Biochemist: The target is a tetratricopeptide repeat protein from Paludisphaera soli, possibly just one domain: MDRALPLLEKALARQKSRLGADHASTLNTMSNLAEAYQSAGKMDLALPLYEETLRLVRARMGPSHPDTLACMNNLAVSYQYAGRPEKAAPLLEETLERMRAELAEGHPDTLAGMNNLAAAYRQA

The starting binder is a nanobody: QVQLVESGGGLVQAGGSLRLSCAASGRTLSTYSVGWFRQAQGKEREFVATISASGGSTYYTNSVKGRFTISRDDATNTVYLQMNSLKPEDTAIYYCAATLFISTFGPPQAFLFPYWGQGTQVTVSS

Structure prediction before any mutation:
């Protein structure tokens, strides 16, 4: 039994009302709740929440900000768990493109990005 | 946004200990996951340890497991790295970094952390 879900749902509702949807605490709770839904196998709830979190962070911070890229990575992993690697790959491709623009090809982060994308391709 | 300042670095003999602190201002650290990274002269910045916003999840690079402990004290808005059994190979500038969105899969990537301290030097003499 996942007792965390009701607590996170209540916390999110209160944070949205008190702090706003794009406040750092609210966004953190959205991400935690999405992860909790995913762990409970409730992908029909997890995916929309990860998608909304990315939308809000992208709108506030821009498409290249590290927070935006981290949200893209988390959504891509969630798509892989949902058996939808074709939706994960474009997100991982964009993140890798950003890494290649800023980092050397042998940089540890670039190599990690390549491995993540390869995993999505193998699943497809 | 959140501003981070590291302290506690210095010169220590091999086998010794240091505790690094990462203090935040501007915003509380309680909503952030925090990582320690290090950069030795002439090397790329590498991951050392992370601690989740809840404090329940920690992760360490293999070369420091069993020797380093990351912890957080949200009441004082500070994250610590306790470094024991130090080796000359641990010599580096140590940076703390913070993010709202740490990945639970794949290795910790410095590129995905938006907020960084200025670093504190740790030098371990043989």
């Amino acid at each position: 039994m996942d007792r965390a879900l009701p607590l996170l749902e209540k916390a999110l509702a209160r944070q949205k009302s008190r702090l706003g949807a794009d406040h750092a605490s609210t966004l953190n709770t959205m991400s935690n709740l999405a992860e909790a839904y995913q762990s409970a196998g409730k992908m029909d709830l997890a995916l929309p929440l990860y998608e909304e979190t990315l939308r809000l962070v992208r709108a506030r911070m821009g498409p290249s900000h590290p927070d935006t890229l981290a949200c893209m990575n988390n959504l891509a992993v969630s798509y892989q768990y949902a058996g939808r690697p074709e939706k994960a790959a474009p997100l991982l491709e964009e993140t890798l493109e950003r890494m290649r623009a800023e980092l050397a090809e042998g940089h540890p982060d670039t190599l990690a990005g390549m491995n993540n994308l390869a995993a999505a391709y193998r699943q497809a | 946004q959140v501003q981070l300042v590291e302290s506690g670095g210095g010169l220590v003999q091999a086998g010794g200990s240091l505790r690094l602190s990462c203090a935040a201002s501007g915003r509380t650290l309680s909503t952030y996951s925090v990582g320690w990274f290090r950069q030795a002269q002439g090397k790329e910045r590498e991951f050392v340890a992370t601690i989740s916003a809840s404090g329940g999840s920690t992760y360490y690079t293999n070369s420091v497991k069993g020797r380093f402990t990351i912890s957080r004290d949200d009441a004082t808005n500070t994250v610590y790295l306790q470094m024991n059994s130090l080796k000359p190979e641990d010599t580096a500038i140590y940076y703390c970094a913070a993010t709202l969105f740490i990945s639970t899969f794949g290795p910790p990537q410095a590129f995905l952390f938006p907020y960084w301290g200025q670093g504190t030097q740790v030098t371990v003499s043989s």

Where does it sit?

Structural biologist: On a mostly helical surface, which it reaches chiefly through CDR3. Binder Phe101 lies among target Leu27, Val57 and Cys71, and binder Phe111 against target Leu69, Met99 and Leu103. Numbering is sequential along each chain, not by an antibody scheme. All structures and verdicts on binding here are computed, not measured.

Biochemist: Is F105Y/A110Q, in CDR3, harmful or helpful?

Structural biologist: Very harmful, by prediction, so the starting sequence remains the working design. Binder Phe105 rests on target Val77 and Tyr81, and binder Ala110 hydrogen-bonds through its backbone to target Asp109. Glutamine might crowd that close approach, but the variant has no reliable placement, and either replacement could be responsible.

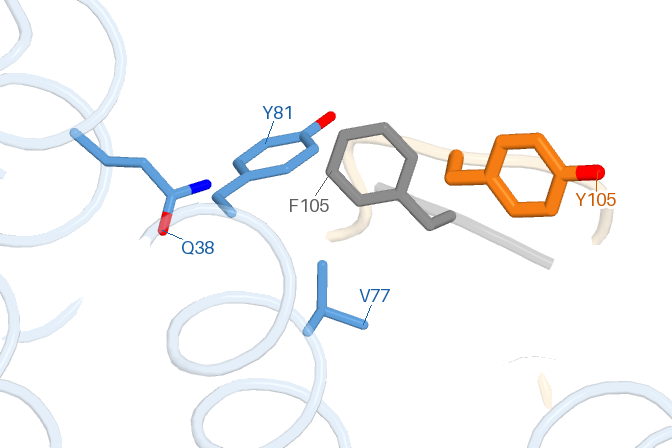
F105Y laid onto the earlier pose near target Gln38, Val77 and Tyr81, with the old side chain gray, the new one orange and target residues blue. The close-ups each come from a single predicted structure, whose polar contacts are dashed; the text goes by what most predictions agree on, which may be fewer bonds.

Biochemist: Could you say whether L100F/F111P is favourable for binding?

Structural biologist: No, it is predicted to be strongly unfavourable, with no dependable docking. Binder Leu100 normally touches target Ala24, while Phe111 adds a backbone hydrogen bond to target Asp109 to its packing. Proline lacks both the aromatic ring and the backbone NH, a plausible cost, though L100F may contribute.

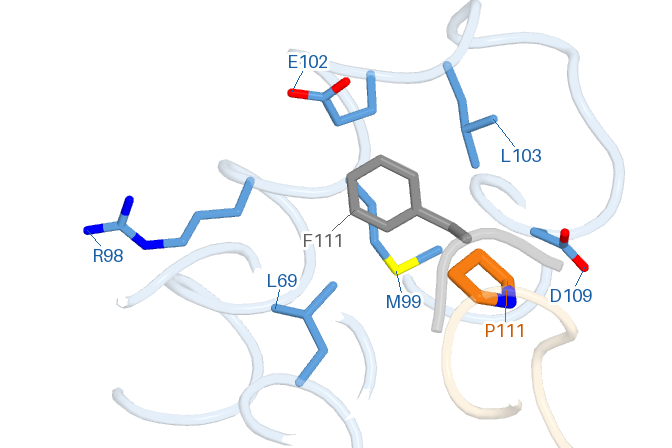
F111P beside target Leu69, Met99, Leu103 and Asp109.

Biochemist: What does A53S/F105K/F111Y do to the strength of the complex?

Structural biologist: It strengthens the modelled complex, and this becomes the working design. Binder Tyr111 keeps phenylalanine's contacts and adds hydrogen bonds to target Glu102 and the backbone of Arg98, which suits a greasy patch with a polar rim. In CDR2, Ser53 brushes target Asn28 and Asn32, where alanine had no steady contact. Binder Lys105 keeps target Val77 but loses Tyr81. Elsewhere, binder Thr104 meets target Asn74, and binder Arg27 nears target Arg60. No single replacement can take the credit.

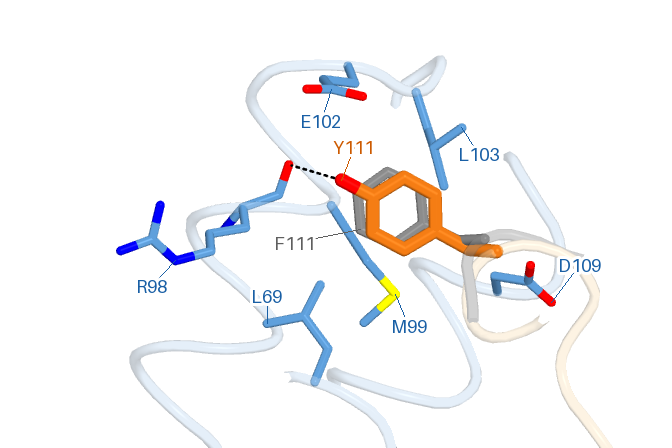
F111Y among target Leu69, Arg98, Met99 and Glu102.

Biochemist: Does S53F/T104I/F113L help or harm?

Structural biologist: It harms predicted binding badly, leaving no trustworthy pose. Binder Thr104 hydrogen-bonds to target Asn74, and isoleucine has no hydroxyl to offer. Phenylalanine at binder position 53 could also crowd the nearby target asparagines. Binder Phe113 only grazes target Pro66.

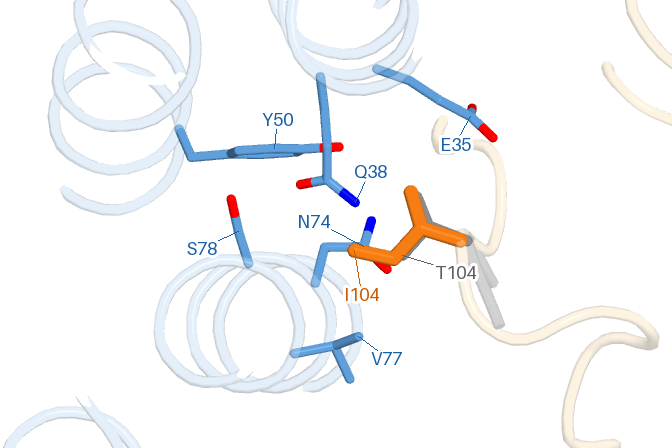
T104I near target Glu35, Asn74 and Val77.

Biochemist: Is S53G/Y111L a favourable change?

Structural biologist: No, highly unfavourable in the prediction, and the binding position becomes uncertain. Leucine is hydrophobic but cannot make binder Tyr111's side-chain hydrogen bonds. Glycine removes Ser53's hydroxyl and may loosen CDR2, so the causes are entangled.

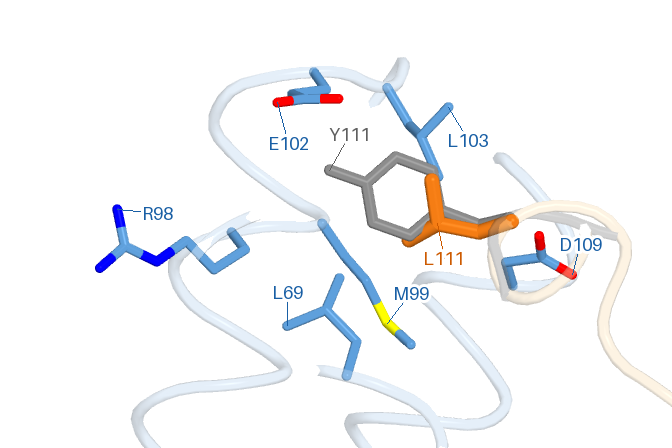
Y111L beside target Leu69, Arg98, Met99 and Glu102.

Biochemist: How does Q109Y/F113L, in CDR3, affect the complex?

Structural biologist: It is expected to weaken it. Binder Gln109 lies against target Asp109 and Ala112, bonding to the former's backbone. Tyrosine trades that bond for others to target Asn116 and the Gly113 backbone, and reaches Met99. Binder Leu113 skims target Pro66 as phenylalanine does. These contacts don't readily explain the decline.

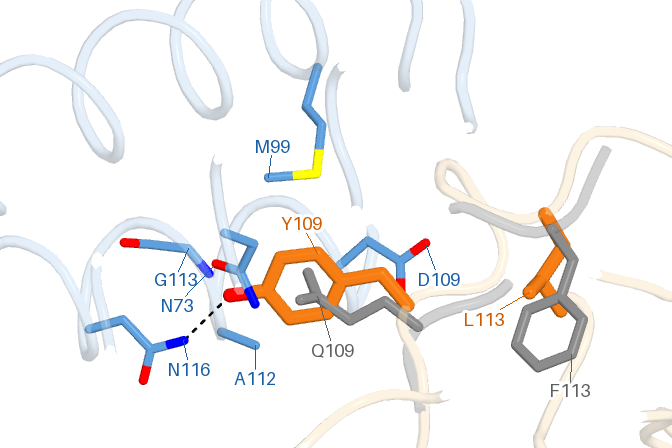
Q109Y/F113L with target Met99, Asp109, Gly113 and Asn116.

Biochemist: Is Y111Q/F113L harmful or helpful?

Structural biologist: Very harmful, the prediction suggests, with no settled pose. Glutamine can hydrogen-bond, but probably cannot cover target Leu69, Met99 and Leu103 as a ring does. Every design so far with F113L fares worse, though always alongside other replacements.

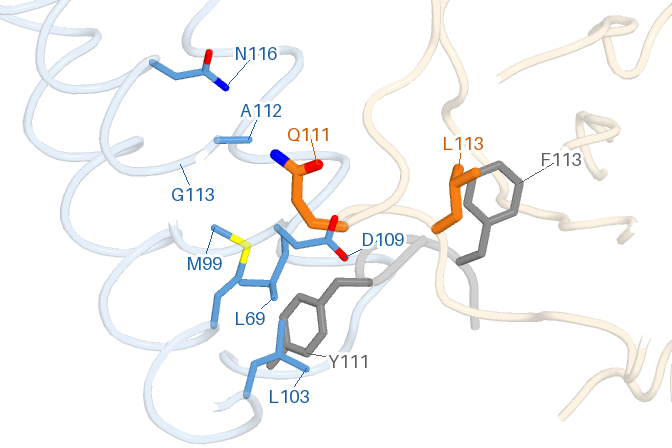
Y111Q/F113L with target Leu69, Met99, Leu103 and Asp109.

Biochemist: Would L112V alone favour binding?

Structural biologist: No, predicted binding falls sharply, and the nanobody cannot be placed confidently. Leu112, in CDR3, nestles against target Leu69 and Ala70. Valine is shorter and branches nearer the backbone, so reach and shape seem to matter beyond hydrophobicity.

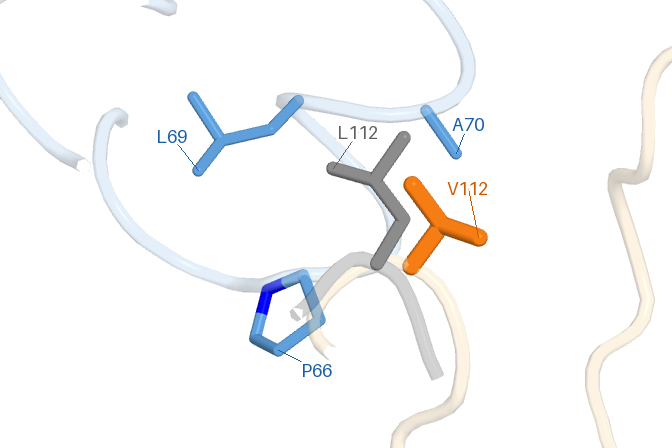
L112V laid onto the earlier pose beside target Pro66, Leu69 and Ala70.

Biochemist: What does T104A/L112M do to the strength of the complex?

Structural biologist: It greatly weakens the computed complex, and no convincing arrangement emerges. Alanine removes the binder's hydroxyl beside target Asn74, while flexible methionine may fit target Leu69 and Ala70 less snugly than leucine. Either could account for it.

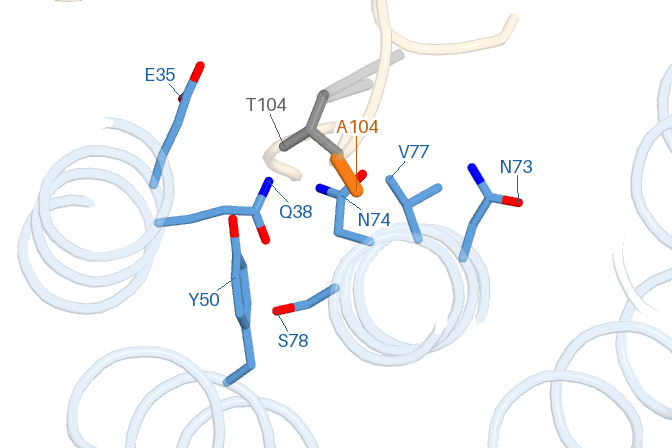
T104A laid onto the earlier pose near target Glu35, Asn73 and Asn74.

Biochemist: Does Y111N help or harm?

Structural biologist: It does severe harm in the model, and the pose is unresolved. This isolates binder position 111: a short amide presumably can neither fill tyrosine's hydrophobic patch nor reach its partners, target Arg98 and Glu102.

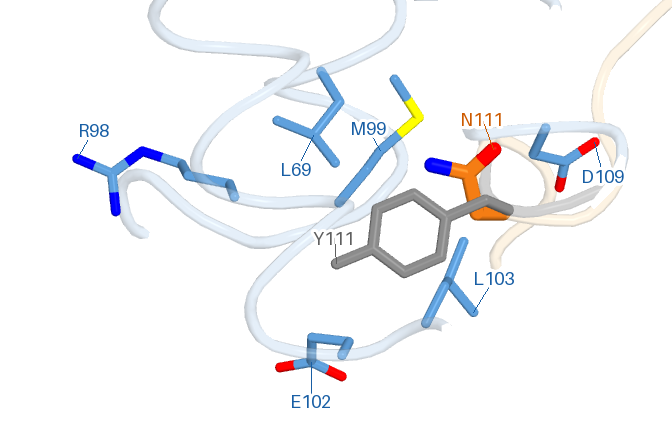
Y111N among target Leu69, Arg98, Glu102 and Leu103.

Biochemist: Could you say whether T31N/F101L/Y115V is favourable?

Structural biologist: It is computed to be very unfavourable, without a credible placement. Leucine may underfill binder Phe101's broad site around target Leu27, Val57 and Cys71. But Thr31, in CDR1, also contacts target Ser25 and Asn28, and binder Tyr115 lightly touches target Asp67, so the blame is uncertain.

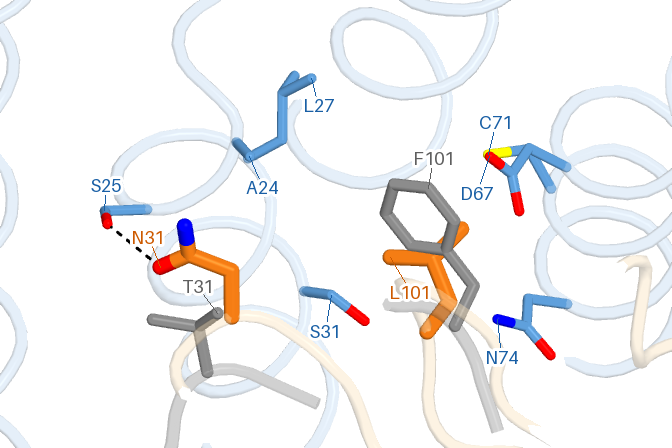
F101L/T31N with target Ser25, Leu27, Asp67 and Cys71.

Biochemist: What does Y111G do to the complex?

Structural biologist: It weakens predicted binding drastically, leaving the docking in doubt. Glycine strips away the whole side chain lying against target Leu69, Met99 and Leu103, and may make CDR3 floppier too.

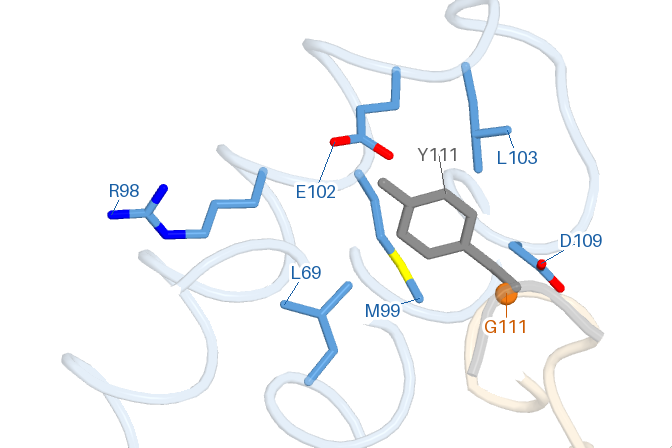
Y111G beside target Leu69, Met99, Glu102 and Leu103.

Biochemist: Is R27L, in CDR1, harmful or helpful?

Structural biologist: Helpful, by prediction, and it joins the working design. Binder Arg27 sits near target Arg60, whereas leucine makes no steady contact. The gain probably comes from relieving repulsion between positive charges, and it occurs even though binder Leu100 loses its backbone hydrogen bond to target Asn28.

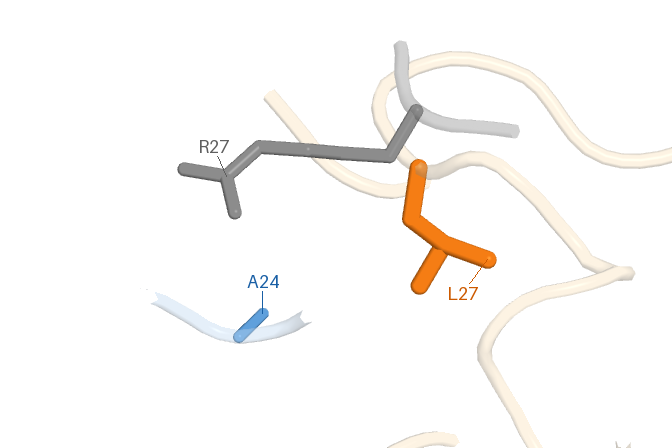
R27L with target Ala24.

Biochemist: Is L100W/I102F, in CDR3, favourable for binding?

Structural biologist: No, the model finds it strongly unfavourable. Binder Trp100 still meets target Ala24, but Phe102 merely grazes target Asn74, losing isoleucine's backbone bond. Binder Ser103 bonds there instead, and Leu112 gains target Asn73. Meanwhile binder Thr31 loses its packing and Ser53 its hydrogen bond with target Asn28, and framework Glu44 leaves target His107. The added bulk may shift the whole interface.

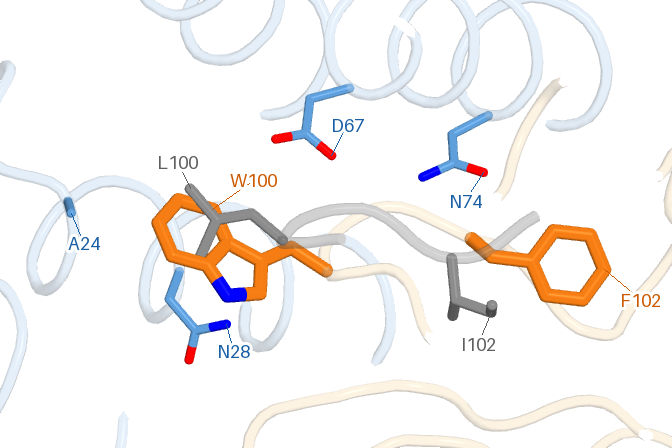
L100W/I102F near target Ala24, Asn28, Asp67 and Asn74.

Biochemist: What does T31I/A110G do to the strength of the complex?

Structural biologist: It is predicted to strengthen it, and both replacements enter the working design. Where binder Thr31 rests on target Asn28, the larger, greasier isoleucine also covers Ala24 and Ser25. Binder Gly110 keeps the backbone bond to target Asp109, and Gln109 gains a hydrogen bond to target Asn73. Better packing, a freer loop or both could explain it.

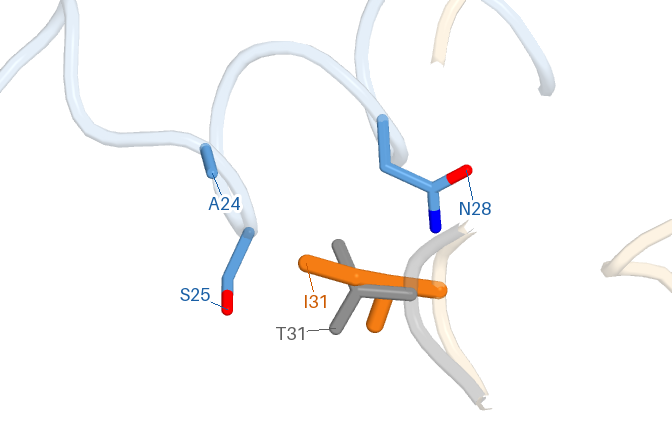
T31I against target Ala24, Ser25 and Asn28.

Biochemist: Is K105F, restoring the original residue, harmful or helpful?

Structural biologist: Harmful, according to the prediction, so binder Lys105 stays. Lysine touches target Val77, while phenylalanine also reaches Gln80, Leu92 and Asn116. The wider contact doesn't explain the loss; perhaps a flexible, charged side chain better suits these partly polar surroundings.

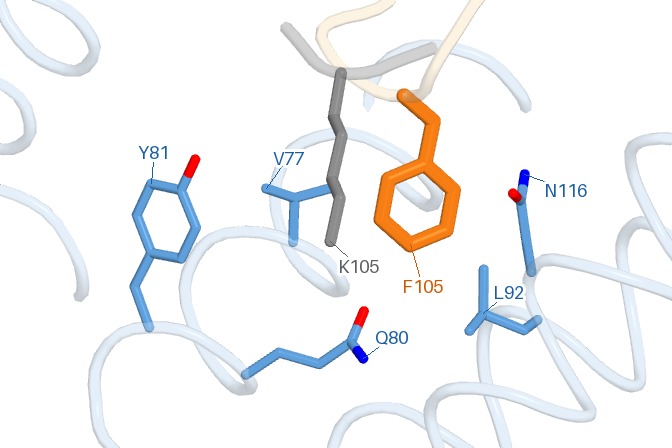
K105F near target Val77, Gln80, Leu92 and Asn116.

Biochemist: Which design is best overall?

Structural biologist: The one carrying R27L/T31I/A53S/F105K/A110G/F111Y. Its predicted binding is far better than the start's, and its interface is modelled with confidence: QVQLVESGGGLVQAGGSLRLSCAASGLTLSIYSVGWFRQAQGKEREFVATISSSGGSTYYTNSVKGRFTISRDDATNTVYLQMNSLKPEDTAIYYCAATLFISTKGPPQGYLFPYWGQGTQVTVSS

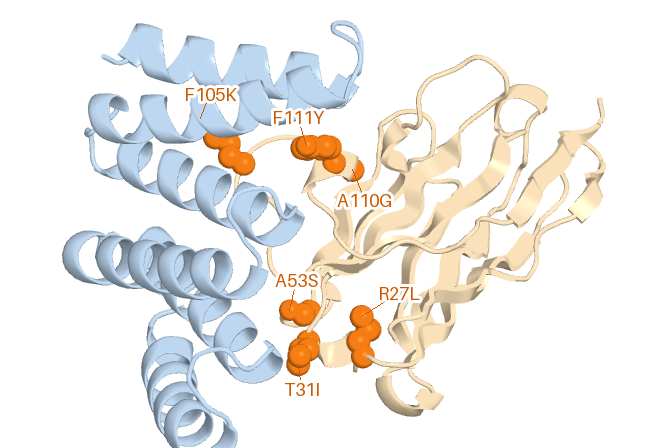
The final complex, with the target pale blue, the binder pale orange and side chains that differ from the start as orange spheres.

Biochemist: So what does this target want from a binder?

Structural biologist: The predictions favour a CDR3 with well-fitted hydrophobic anchors: Phe101 against target Leu27, Val57 and Cys71, Leu112 against target Leu69 and Ala70, and an aromatic ring at 111, where tyrosine also bonds to target Arg98 and Glu102. Single replacements support 111 and 112 most directly.

Around those anchors, the favoured binder keeps polar partners for the target's asparagines: Ser53 for Asn28, Thr104 for Asn74 and Gln109 for Asn73. It pairs a hydrophobic Ile31 with a tiny Gly110, and does better with lysine than phenylalanine at 105.

On the binder, the predictions discourage a positive charge at 27, non-aromatic residues at 111 and a shorter side chain at 112. Less certainly, since those replacements come in groups, they also discourage bulky rings at 100 and 102 and losing the hydroxyl at 104.